# Fitting a Helical Minibinder to the UPF0301 Protein Enr17x_02760

The binder covers a largely hydrophobic surface on the UPF0301 protein Enr17x_02760 from Planctomycetota. Strands supply valine, isoleucine, methionine and phenylalanine side chains, two helical segments add more nonpolar surface, and a loop presents a mixture of charged and nonpolar residues.

Target sequence: MLKSLKGHFLVASRKLNDLNFYRSVVLIVDHNEQGATGLVVNRPSSFSVTNALSKYFDLPKLEDMVFMGGPVEPNGMFALHNAGDLEKAQEPIVPGLFMGSSPEVFEQVIWRISEGDPHLDFRIFFGCAGWAPMQMESEINRMDWLYTRARVEDIFEIDAYDIWDVLLKRAMEERRFLPQEETAHPEWN

The binder has 63 residues and three helices.

Starting sequence: MTFQEEIEAIKSADDLMEVLREYLEEYNAVEESGENNEGKKRRLKILIAFTAVRVIQQMEREQ

Structure prediction before any mutation:
Amino acid sequence: MLKSLKGHFLVASRKLNDLNFYRSVVLIVDHNEQGATGLVVNRPSSFSVTNALSKYFDLPKLEDMVFMGGPVEPNGMFALHNAGDLEKAQEPIVPGLFMGSSPEVFEQVIWRISEGDPHLDFRIFFGCAGWAPMQMESEINRMDWLYTRARVEDIFEIDAYDIWDVLLKRAMEERRFLPQEETAHPEWN
Amino acid sequence: MTFQEEIEAIKSADDLMEVLREYLEEYNAVEESGENNEGKKRRLKILIAFTAVRVIQQMEREQ
Repeated sequence: MLKSLKGHFLVASRKLNDLNFYRSVVLIVDHNEQGATGLVVNRPSSFSVTNALSKYFDLPKLEDMVFMGGPVEPNGMFALHNAGDLEKAQEPIVPGLFMGSSPEVFEQVIWRISEGDPHLDFRIFFGCAGWAPMQMESEINRMDWLYTRARVEDIFEIDAYDIWDVLLKRAMEERRFLPQEETAHPEWN
Repeated sequence: MTFQEEIEAIKSADDLMEVLREYLEEYNAVEESGENNEGKKRRLKILIAFTAVRVIQQMEREQ
């Protein structure tokens, strides 16, 4: 078993054509012997929502604050944010990044937005990605995914439409520096 | 009760659409007021986006 990839991105390789994950970047928020859970960080909801409801509503231009996090639990809501004081006993996913799923955390985030807190960063996700035990490891071994360590600025400072390209290049460059004779990944697109 | 709990308790796409309409009316009123209240507008956009996703999900369920 690979060591835990919690706090890493999975970055879809060019060969991955599954429409759920085509050119996706997935933040791994949990990874253990029971499997893994992640959030797709580069699928904002604003364009699809506006189009789907255009015959009913004239929606304002929506900010890229609400995202489609994956096909599992599509009604479930998750928040990524940097307000560590709201997550008292929780370990961060990476330094400065927390995940909340409680309605109380969401309410507090919304309140801080209305107050104009200049230090608050957040993203809201519907649904998540999930892997059964050993499934993520198998998909990595067959070259469906590259991976790289996540940083909080990758999520909040890279445009959702650029992040796949940026992180794919980073992950490919990191592979060049690994010992090649022990890896099982001789081909990457 | 939190906003999220209120929205998630609604089991009708028509009722969710009415909530969405009310948020849009509030957003438009803030726009028309001319007051510099960017925080309130950002909050309303999040509520609109969240509720709109729920409308779409509920409509799909009702098909």

All structures and binding outcomes here come from a structure prediction model, so they are plausible estimates rather than measurements. Each trial modifies the reference, meaning the best design so far, and is compared with it. Residues belong to the binder unless labelled as the target's.

## Helix 3 along the target

Trial 1 makes the substitution K45Y. K45 lies against target K61, L62 and E63, forming a hydrogen bond to the backbone of the first and a salt bridge with the last. Predicted affinity falls. Tyrosine rests on target P60 and M65 but makes neither polar interaction, suggesting that this loop is better served by a flexible, positive side chain.

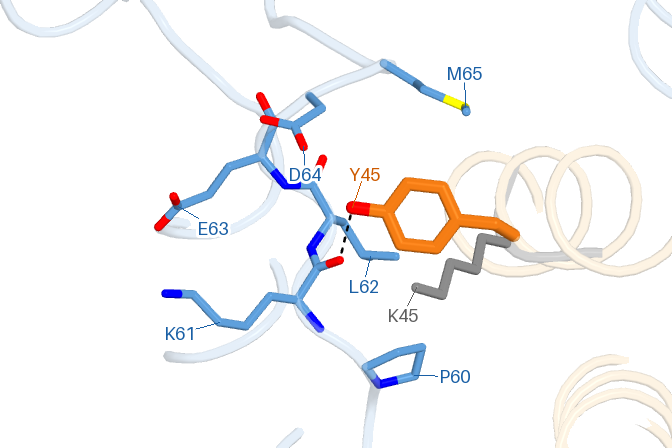
K45Y beside target P60, K61, E63 and M65, with the old side chain gray, the new one orange and target residues blue. Each close-up shows one of several predicted models, with close polar atoms joined by dashes; the discussion ignores those that don't recur across predictions.

Trial 2 tests G39Y+V53I. G39 grazes target I113 and S114, while V53 sits against target F126. The result is a poorer predicted binder. Y39 reaches target G116 and I53 adds target V49, but K45 trades its salt bridge with target E63 for one with target D64. Added bulk at either position may shift the helix.

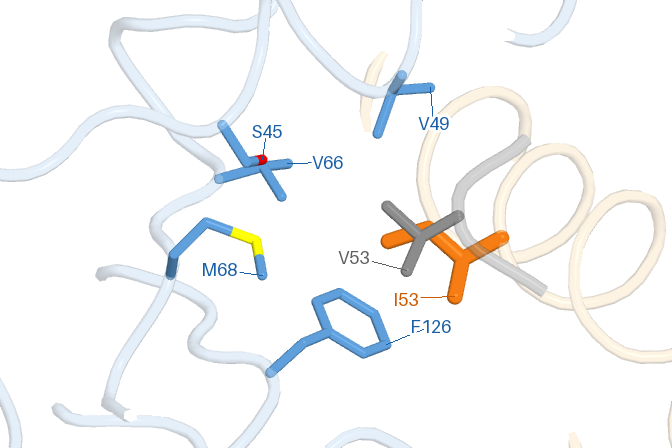
V53I near target V49, M68 and F126.

Trial 3 introduces R43A, shortening a side chain that lies on target I110 and S114. Predicted affinity rises, and this design becomes the reference. Alanine keeps the contact with target S114, while F3 gains packing against target E107 and K45 against target P60. Removing a long, charged residue from a partly nonpolar patch may let the binder settle more comfortably.

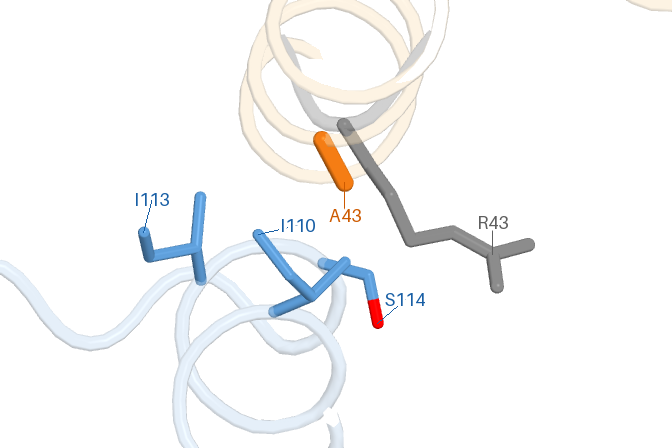
R43A facing target I110, I113 and S114.

Trial 4 combines Q4M+A49Y. Q4 touches target P103 and F106, and A49 faces target L62 and V66. Predicted affinity falls. M4 adds target M77 and Y49 adds target S46 and V49, yet R42 and I46 both lose target I113. The tyrosine ring may prop helix 3 away from the surface, though its effect is not isolated.

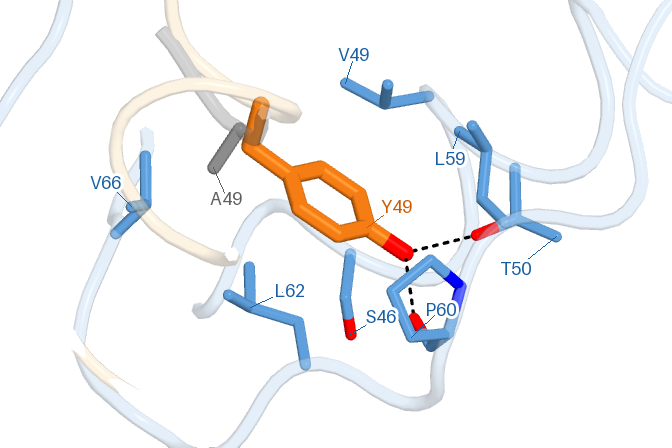
A49Y among target S46, V49, L62 and V66.

## The flanking helices and the start of helix 3

Trial 5 makes Q4E+L24R. Q4 contacts target P103 and F106, and L24 lies against target F57 and L59. This variant is a poorer predicted binder. E4 keeps the same partners, whereas R24 exchanges its nonpolar contacts for a hydrogen bond to the backbone of target D58. The salt bridge from K45 to target E63 also disappears. Either new charge may be ill suited to its hydrophobic surroundings.

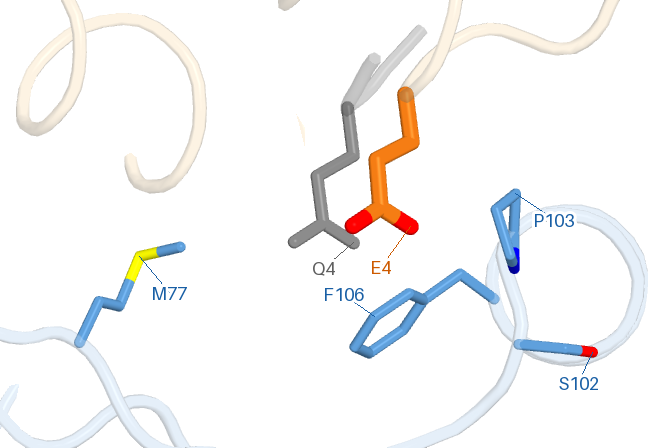
Q4E beside target M77, P103 and F106.

Trial 6 tests E5S+R42A. E5 touches target P103 near the like charge of target E104. R42 contacts target M65 and I113 and hydrogen bonds to the backbone of target L120. Predicted affinity falls. Both shortened side chains scarcely reach the target, and I46 loses target I113. The lost contacts probably outweigh any relief of charge repulsion.

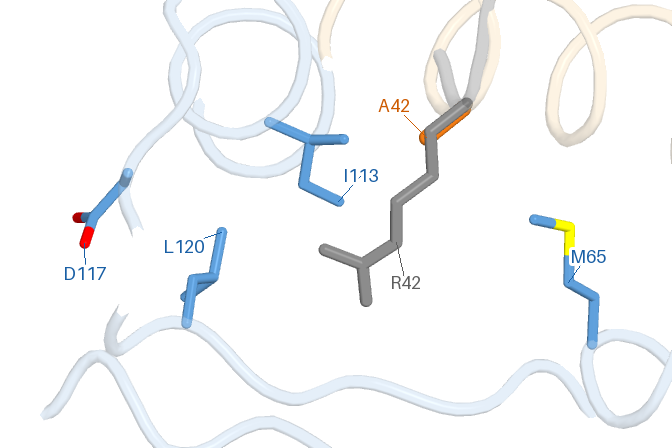
R42A near target M65, I113 and L120.

Trial 7 introduces L20M in helix 2, where leucine meets target F57. Predicted affinity is essentially unchanged, and the reference stays. Methionine retains that contact and extends to target L53, so the two similarly sized hydrophobic residues appear to do much the same job.

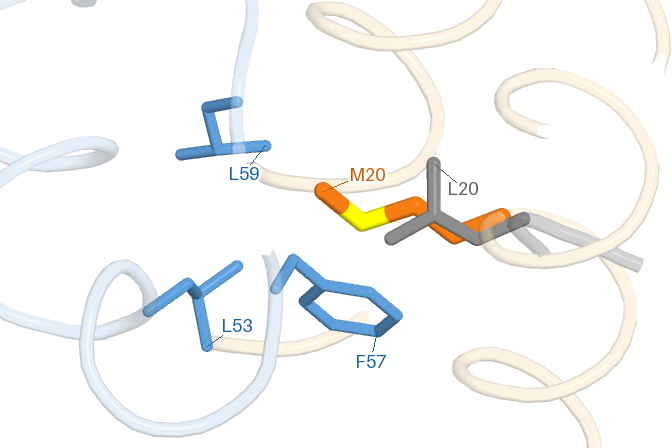
L20M beside target L53, F57 and L59.

Trial 8 pairs two conservative substitutions, E8D+R42K. E8 has no consistent target contact, while R42 engages target M65, I113 and L120. The pair gives a better predicted binder and is carried forward. D8 also lacks a consistent partner, and of arginine's three partners K42 keeps only target I113. The contacts do not explain the gain, and neither substitution can be credited alone.

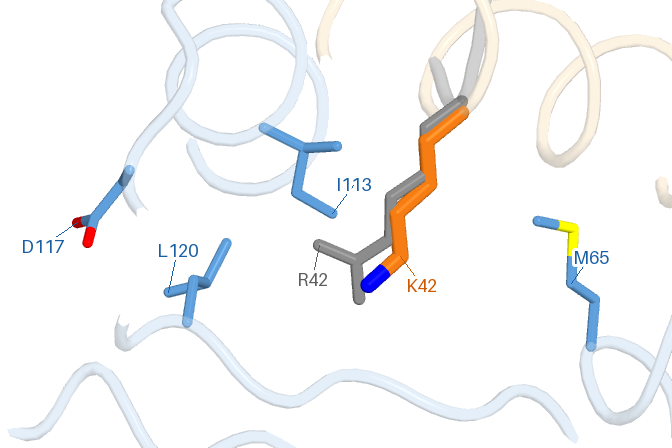
R42K near target M65, I113 and L120.

Trial 9 makes Q4F, replacing the glutamine that rests on target P103 and F106. Predicted affinity holds about level, so Q4 remains. The ring contacts target M77, F106 and I110, but neighbouring F3 loses the latter two. The phenylalanines may simply compete for one patch.

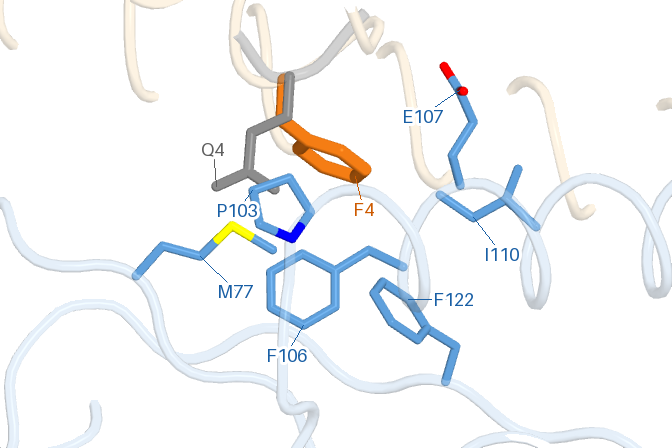
Q4F among target M77, P103, F106 and I110.

Trial 10 tests K40T+K42W. K40 only brushes target S114, and K42 lies on target I113. The design is a poorer predicted binder. T40 remains marginal, while W42 contacts target M65 instead of target I113. A rigid ring may be unable to follow lysine's path, although threonine, which is less favorable in helices, could also contribute.

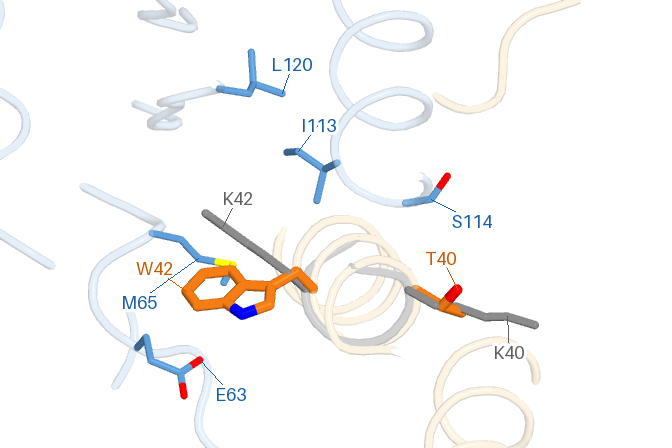
K40T+K42W near target M65, I113 and S114.

## The hydrophobic centre and its rim

Trial 11 enlarges two nonpolar residues with I48W+V55I. I48 touches target P60, and V55 touches target L53. Predicted affinity falls. W48 adds target L59 and I55 keeps its partner, but across the interface F3 loses target F106 and I110, and Q4 loses target P103. Extra volume on one side may tilt helix 1 away on the other.

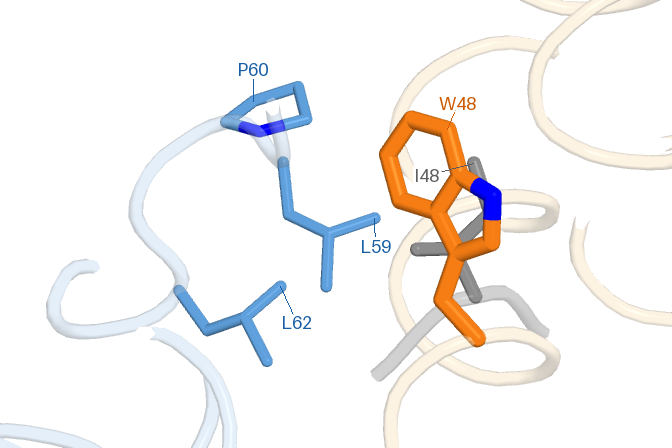
I48W beside target L59, P60 and L62.

Trial 12 combines I46L+A52G. I46 sits among target M65, F106, I110 and F122, while A52 lightly touches target V49, L53 and L59. Predicted affinity rises, and both substitutions join the reference. Leucine keeps the same four partners, and glycine makes little contact. Elsewhere, Q4 gains target M77, K42 gains target M65 and A43 gains target I113, though a few other contacts lapse. Leucine's different branching, the room left by glycine, or both may improve the seating of helix 3.

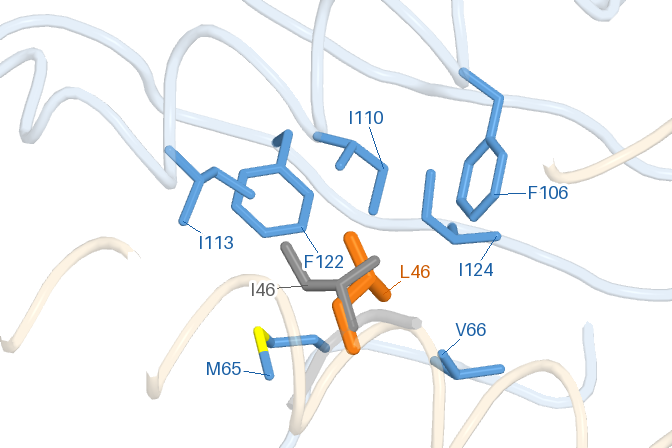
I46L among target M65, F106, I110 and F122.

Trial 13 makes K42M, removing the charge from a side chain that now contacts target M65 and I113. Predicted affinity hardly moves, and lysine is kept. Methionine preserves both contacts and adds target E63. Together with the earlier variants, this suggests that a long, flexible shape matters more here than charge.

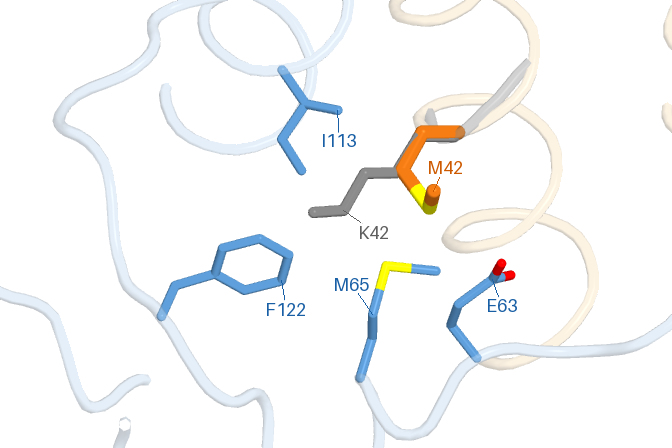
K42M beside target E63, M65 and I113.

Trial 14 tests Q4H+G52K. Q4 contacts target M77, P103 and F106, and G52 just skims target V49 and L53. The result is a far poorer predicted binder. H4 and L46 both lack contact with target F106, while K52 presses against target V49, L53 and L59. Forcing a long, charged residue into that nonpolar cluster is a likely cause, though histidine may share responsibility.

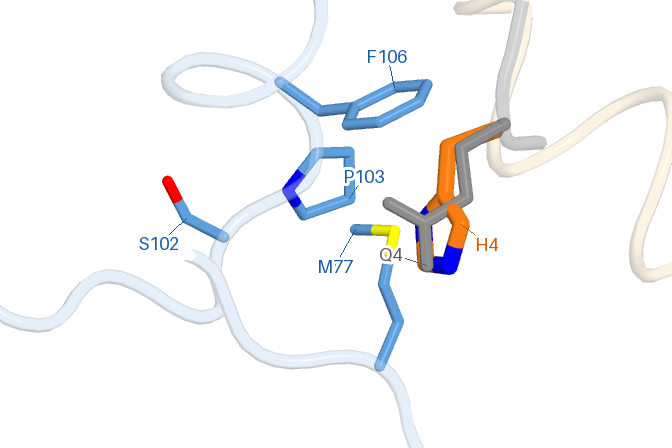
Q4H near target M77, P103 and F106.

Trial 15 introduces F50Y, adding a hydroxyl to a ring that meets target F106, I124 and F126. Predicted affinity stays about the same, and the reference keeps F50. Tyrosine loses target I124 but retains both aromatic partners, which may be enough to preserve the fit.

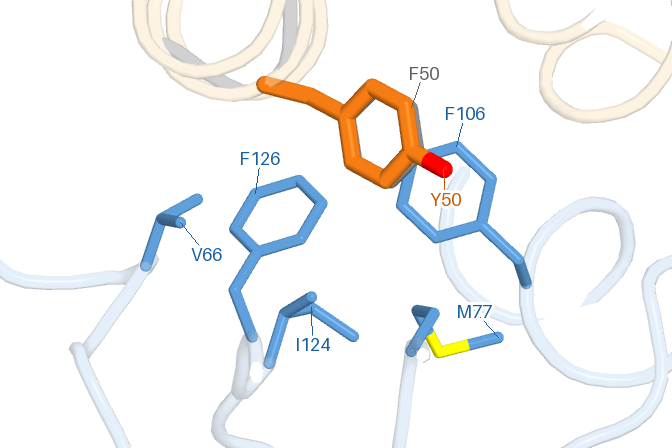
F50Y among target F106, I124 and F126.

## The interface as a whole

The best design is the one from trial 12, carrying E8D+R42K+R43A+I46L+A52G. It is a far better predicted binder than the starting design, and its interface is modelled with confidence.

Final sequence: MTFQEEIDAIKSADDLMEVLREYLEEYNAVEESGENNEGKKKALKLLIAFTGVRVIQQMEREQ

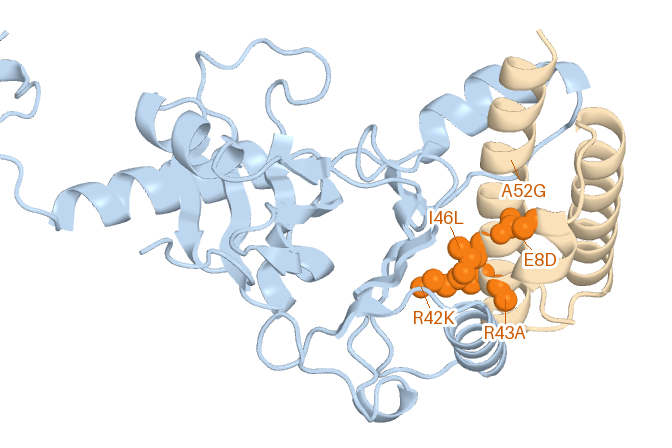
The final complex, with the target pale blue, the binder pale orange and the side chains that differ from the start shown as orange spheres.

Against this target, the predictions favor a nonpolar face on helix 3. L46, L47, F50 and V53 together cover target F106, I110, F122 and F126, with either phenylalanine or tyrosine tolerated at position 50. On the flanks, F3 and Q4 meet the target helix running from P103, while hydrophobic M17, L20 and L24 cover target F57.

Around this centre, the favored design has lysine at 45 to engage target K61 and E63, and a long, flexible residue at 42, such as lysine or methionine, to reach target I113. R54, Q57 and R61 add hydrogen bonds to the target loop at P74 and N75, although no trial varies them.

The predictions also favor a small residue at 43 and, on the less certain evidence of paired substitutions, at 49 and 52. With the same caution, they argue against large rings at 39, 42, 48 and 49, against trimming 42 to alanine, and against long, charged side chains at 24 and 52. Added bulk is best avoided wherever its new contacts come at the expense of others across the interface.